Q: A phenylalanine on the transcription and mRNA export factor SUS1 sits ringed by side chains from two helices of an 85-residue minibinder.

The target is: MTQQQDELDQIKSQIQEHLISSGNYDIINKQLKLQLYESGWFDKVTQLANRELQENSAHDTAVSFDQLFSFVKPKAEEMVPSNIKEDVLERLKDYLDDVIQ

The starting binder is: SSEETKQAIYEEYKSRFEAAKAAAIAAWEAAGGGEDTLEELWNEIPRIYIHYVTQALLQMILFDRVDAVPLKAHHRILGLDDDNN

Backbone model:
Amino acid sequence: MTQQQDELDQIKSQIQEHLISSGNYDIINKQLKLQLYESGWFDKVTQLANRELQENSAHDTAVSFDQLFSFVKPKAEEMVPSNIKEDVLERLKDYLDDVIQ
Amino acid sequence: SSEETKQAIYEEYKSRFEAAKAAAIAAWEAAGGGEDTLEELWNEIPRIYIHYVTQALLQMILFDRVDAVPLKAHHRILGLDDDNN
Repeated sequence: MTQQQDELDQIKSQIQEHLISSGNYDIINKQLKLQLYESGWFDKVTQLANRELQENSAHDTAVSFDQLFSFVKPKAEEMVPSNIKEDVLERLKDYLDDVIQ
Repeated sequence: SSEETKQAIYEEYKSRFEAAKAAAIAAWEAAGGGEDTLEELWNEIPRIYIHYVTQALLQMILFDRVDAVPLKAHHRILGLDDDNN
């Protein structure tokens, strides 16, 4: 049980390290950013975050990074289009298929 | 673990946010700290917040996709690690 969890963690870390060292992490990251931008995700998240900042900034308490992140994160995650999530996963699979034969 | 990795991403981007906010304030002060430019600073600080929040979320979204790679692909990577000397 603990050994199997440690093995899985090691494999996931090695996948990430390989993605980074090969330059593919940067490629997939830039593609994800572009897809989210084109979908309007960044605009929607910006609007949400600005509303929260504005509602709290008139006031005794400055909004912390922790407070803004906690407010925005669950809503922003729900806003990610399913097709973008699947496209990123497909790109990851294509990379792994090309590297591993 | 996945939660430890996400916490590390969060802490990194929070640290970058704090540095960027401090740099923006310092630049405003170096320019004279005038009330004329204070509005520009107040407009920039929310952009810095949003930038680093969205970047942290982007990294977490990407990490979740890496984490979702099927077990079959994990076995292929395991074989690569044996050959990766």

What surrounds that residue?

A: It is target Phe65, held by binder Tyr10, Lys14 and Phe17 on helix 1 and Tyr52 and Val53 on helix 2, which supplies most of the interface. All structures and binding outcomes here are computed rather than measured.

Q: The first step mutates the binder with Lys6→Gly, Tyr49→Met and Pro70→Val. What happens?

A: Computed binding goes up, making this the running best. Met49 trades target Leu53 and Val63 for Ser64 and Phe65, keeping Leu68. Val70 meets target Lys12 and Ile15, whereas proline met Lys93. Position 6 has no lasting contact either way. Removing a proline may steady helix 2, but no mutation is isolated.

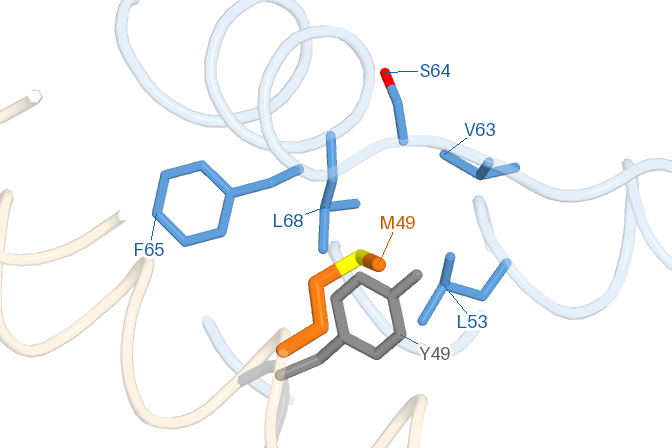
Tyr49→Met is shown with the old side chain gray, the new one orange, and target residues including Val63, Phe65 and Leu68 blue. The close-ups each come from a single predicted structure, whose polar contacts are dashed; the text goes by what most predictions agree on, which may be fewer bonds.

Q: What about Met49→Trp, Val53→Tyr and Val66→Tyr?

A: The predicted loss is large, and the running best stands. Met49 and Val53 lay against target Phe65 and Leu68, and Val66 against Leu92. Bulky rings may not fit, though the variant has no reliable placement to show this.

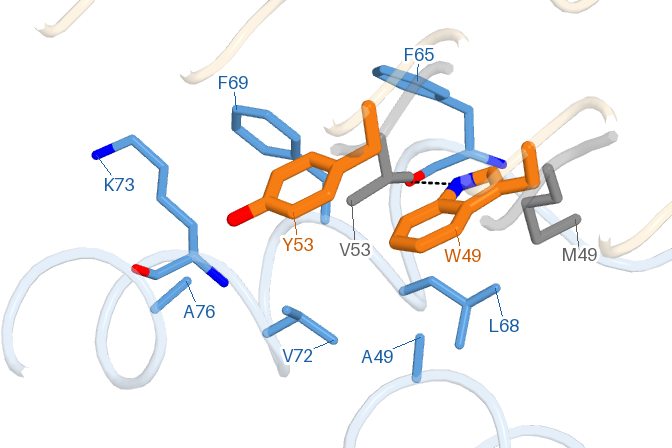
Met49→Trp and Val53→Tyr appear with target Phe65, Leu68, Phe69 and Val72.

Q: And Ile61→Val, Arg65→Leu and His74→Ala?

A: Computed binding hardly moves, so none is kept. Leu65 removes a positive charge beside target Lys85 and adds Leu89, but the shorter Val61 loses target Trp41. Ala74 keeps target Ile11, exchanging Gln4 and Leu8 for Lys12. Gains and losses may cancel.

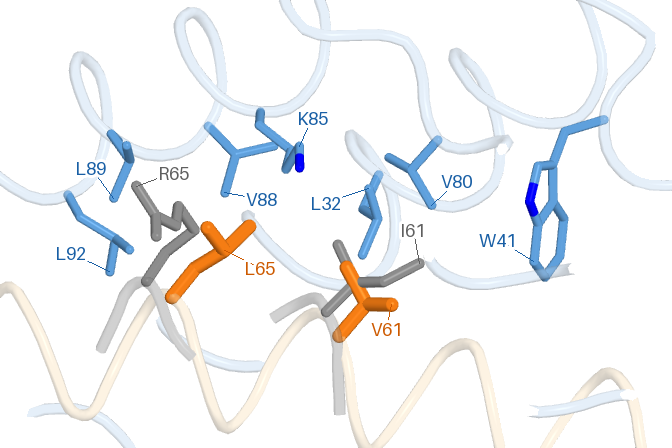
Arg65→Leu and Ile61→Val are drawn with target Leu32, Trp41, Lys85 and Leu89.

Q: How do Met49→Gln, Met60→Leu and His74→Ala fare?

A: They bring a slight predicted gain and enter the running best. Gln49 hydrogen-bonds to the backbone of target loop residues Val63 and Ser64, a job suited to an amide, where methionine only packed. Leu60 stays on target Phe69, and Ala74 retains just Ile11. The credit cannot be divided.

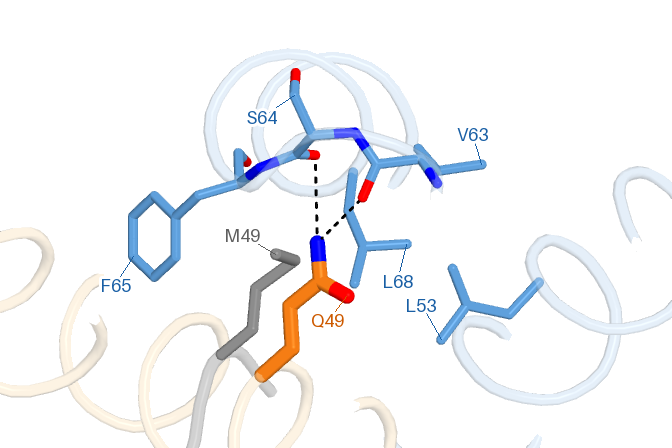
Met49→Gln is shown beside target Val63, Ser64 and Leu68.

Q: What comes of Trp42→Lys, Gln49→Met and Leu71→Glu?

A: Predicted binding is about level, leaving the running best in place. Met49 exchanges the loop hydrogen bonds for packing. Glu71 gives up target Leu8 but forms a salt bridge with Lys12. Binder position 42 makes no consistent contact.

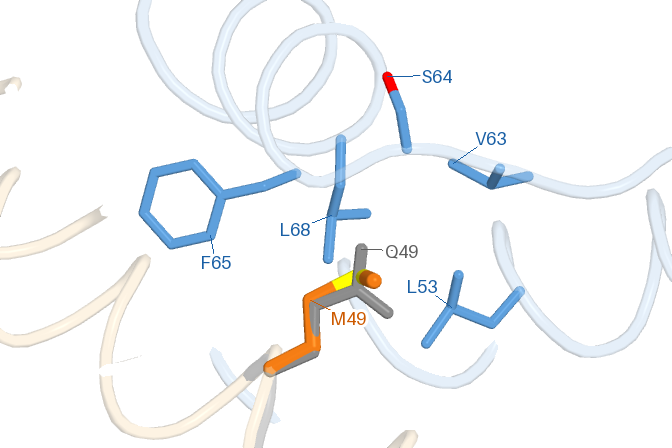
Gln49→Met appears with target Ser64, Phe65 and Leu68.

Q: Suppose Gln49→Met comes with Gly6→Lys and Ala68→Glu?

A: Again computed binding is essentially unchanged, and nothing carries forward. Binder positions 6 and 68 do not engage the target, which suggests that methionine's packing and glutamine's hydrogen bonds are worth about the same at 49.

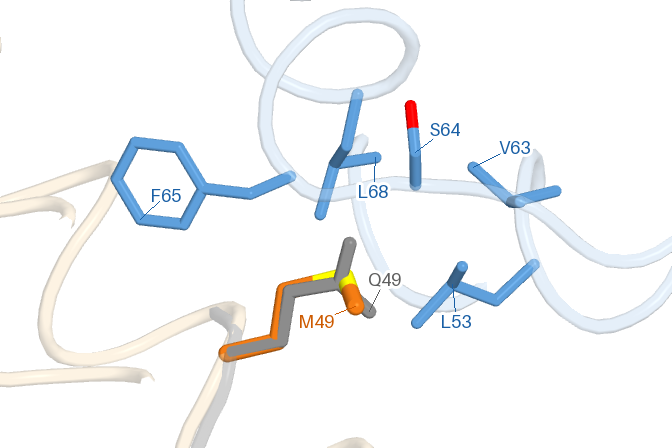
Gln49→Met is drawn among target Leu53, Val63, Ser64 and Phe65.

Q: What do Val70→His, His75→Val and Arg76→Thr do?

A: This variant is predicted to bind more weakly and is dropped. Thr76 loses arginine's salt bridge to target Asp97, and Val75 only grazes Leu8, where histidine packed. His70 swaps target Lys12 for Leu96, putting a polar ring against hydrophobic side chains. Any of these could contribute.

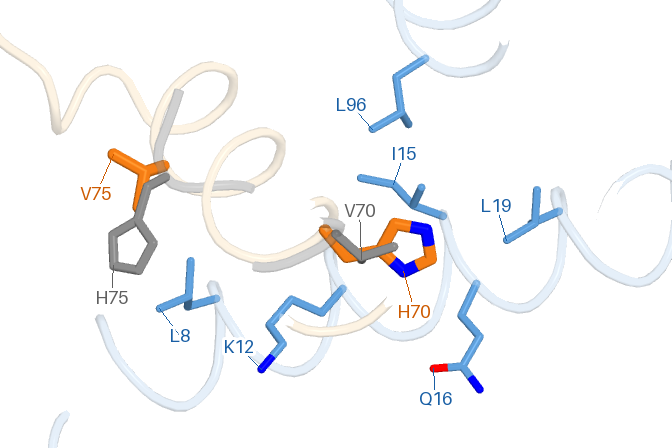
Val70→His and His75→Val are shown with target Leu8, Lys12, Ile15 and Leu96.

Q: And the step with Trp42→Lys, Pro46→Asn and Arg65→Leu?

A: It is expected to be a slightly stronger binder and becomes the running best. Leu65 settles on target Val88 and Leu89, a hydrophobic patch that arginine only skimmed. Asn46 rests on target Leu53, which proline hardly reached, while Lys42 stays out of the interface. Closer packing or the removal of another helical proline could explain it.

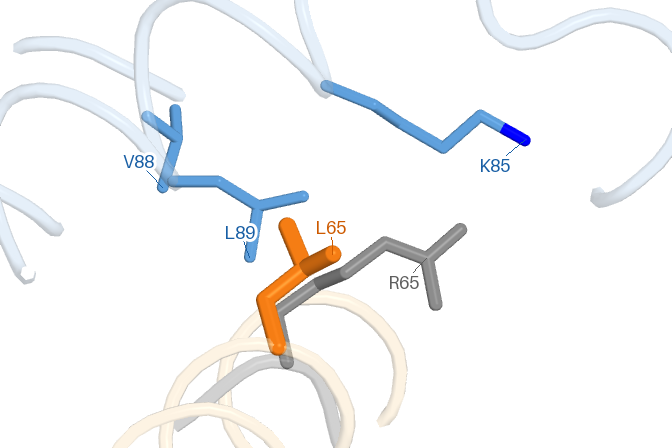
Arg65→Leu appears beside target Lys85, Val88 and Leu89.

Q: What about Asp67→Ile, Val70→Asn and Ile77→Val?

A: There is no clear predicted change, so the running best stays. Ile67 forfeits the salt bridge to target Lys12, Asn70 keeps only Ile15, and Val77 still meets Ile11 and Ile100. The contacts do not explain why these losses cost so little.

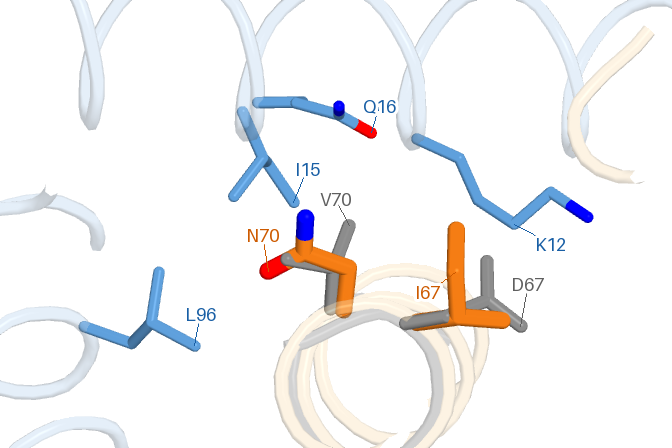
Val70→Asn and Asp67→Ile are drawn with target Lys12, Ile15 and Gln16.

Q: How about Phe17→Leu, Phe63→Ile and Leu78→His?

A: Computed binding goes down, and they are set aside. Leu17 still touches target Phe65, and binder position 63 still just brushes Tyr25. His78 hydrogen-bonds to target Glu7 but brings a polar ring against Leu8 and Ile11. That mismatch, or losing the aromatic ring at 17, may outweigh the bond.

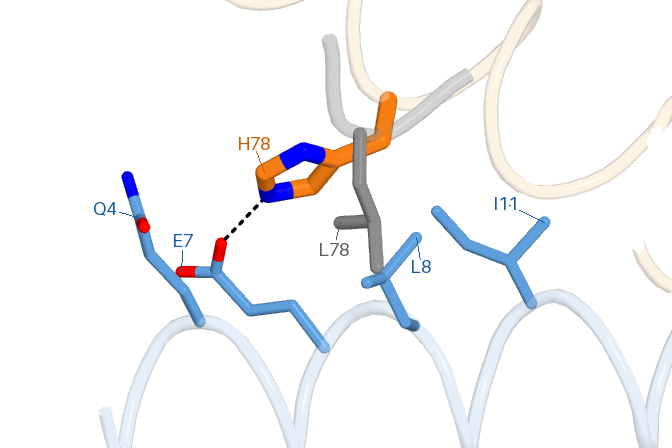
Leu78→His is shown with target Gln4, Glu7, Leu8 and Ile11.

Q: What follows from Ser2→Trp, Leu57→Tyr and Leu62→Ile?

A: A predicted loss, so none is retained. Trp2 loses serine's hydrogen bond to target Lys12, while Ile62 keeps leucine's partners. Tyr57 reaches further, to target Trp41, Ala76 and the Glu77 backbone, but binder Ile61 comes off Trp41. The larger ring may disturb neighbouring packing.

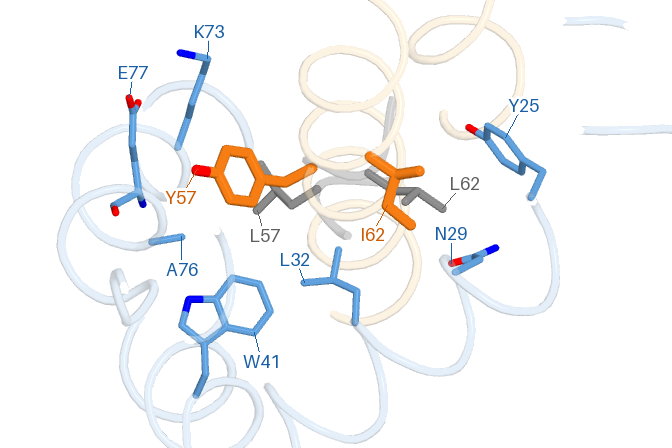
Leu57→Tyr and Leu62→Ile appear with target Tyr25, Leu32, Trp41 and Glu77.

Q: And Lys14→Tyr, Val53→Asp and Val66→Phe?

A: Computed binding falls sharply, and the variant is discarded. The binder shifts position, with Phe66 leaving target Leu19 and Leu92 for Ile28, Asn29 and Leu32. Tyr14 loses target Phe65 and the Asp66 salt bridge. Asp53 keeps target Phe65 but loses Leu68 and Phe69. A charge in that hydrophobic cluster is probably costly, though it is not tested alone.

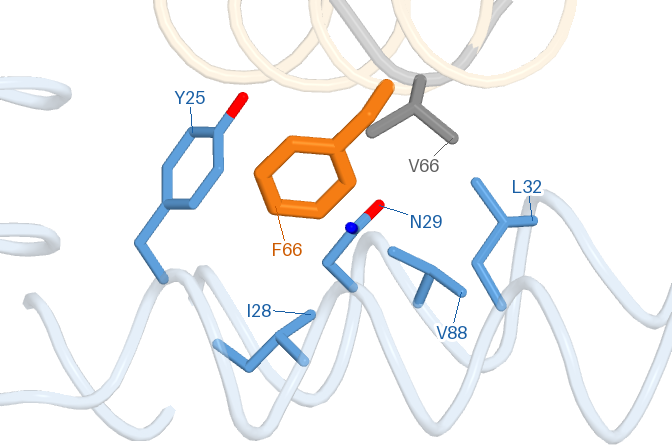
Val66→Phe is shown near target Tyr25, Ile28, Asn29 and Leu32, with the old binder laid onto the new pose.

Q: What of Tyr10→Trp, Phe63→Met and Ala74→Val?

A: A weaker binder is expected, and the running best holds. Trp10 stays on target Phe65 and Phe69 but lacks tyrosine's hydrogen bond to Asp66. Met63 loses a faint touch on target Tyr25, and Val74 adds Leu8 and Lys12. The missing bond or crowding at 74 may be responsible.

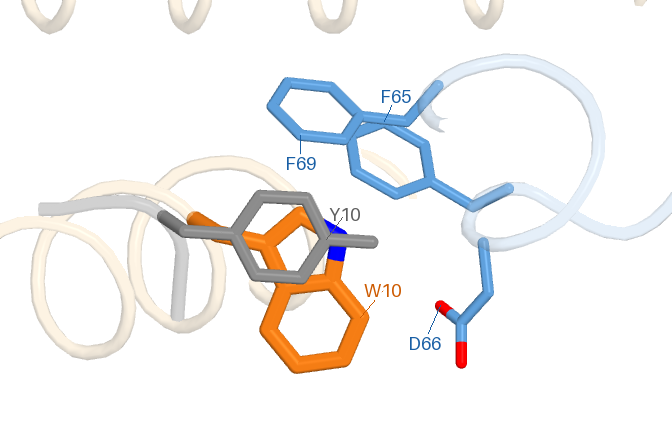
Tyr10→Trp is drawn with target Phe65, Asp66 and Phe69.

Q: How do Gln55→Glu, Leu71→Thr and His75→Lys compare?

A: Predicted binding stays much the same, and they are not adopted. Glu55 turns a marginal contact with target Lys33 into a salt bridge. Thr71 hydrogen-bonds to target Lys12 but leaves Leu8, which Lys75 touches as histidine did. The polar gains may merely offset lost packing.

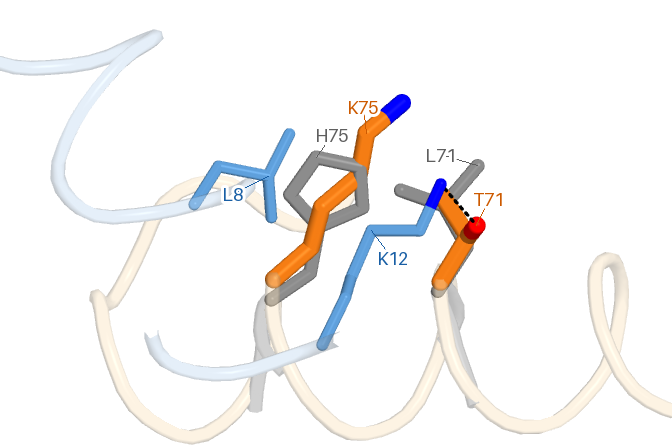
Leu71→Thr and His75→Lys appear beside target Leu8 and Lys12.

Q: Which design ranks best overall?

A: The one from the eighth step, predicted to bind far more tightly than the start, with a confidently modelled interface. It carries Lys6→Gly, Trp42→Lys, Pro46→Asn, Tyr49→Gln, Met60→Leu, Arg65→Leu, Pro70→Val and His74→Ala.

Its sequence is: SSEETGQAIYEEYKSRFEAAKAAAIAAWEAAGGGEDTLEELKNEINRIQIHYVTQALLQLILFDLVDAVVLKAAHRILGLDDDNN

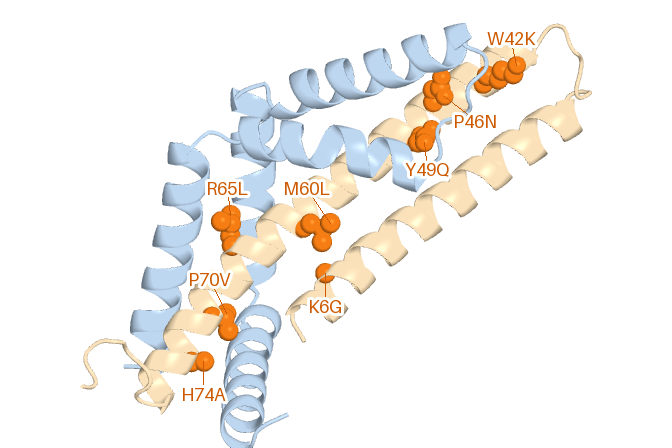
The whole complex shows the target pale blue, the binder pale orange, and side chains that differ from the start as orange spheres.

Q: So what does this target want from a binder?

A: The predictions favor a long, proline-free helix with an aliphatic face. Binder Val53, Leu57 and Leu60 cover target Phe69, Ile61 meets Trp41, and Leu65 and Val66 cover Val88, Leu89 and Leu92. Further along, binder Val70, Ala74 and Leu78 lie against target Leu8, Ile11 and Ile15.

Around target Phe65, they favor aromatic binder Tyr10 and Phe17, with Tyr10 and Lys14 bonding to target Asp66, and either glutamine or methionine at 49. They disfavor combinations that put charge or bulk at binder position 53, large rings at 57 or 66, or histidine at 70 or 78. Because the mutations come in groups, each single-position preference remains an inference.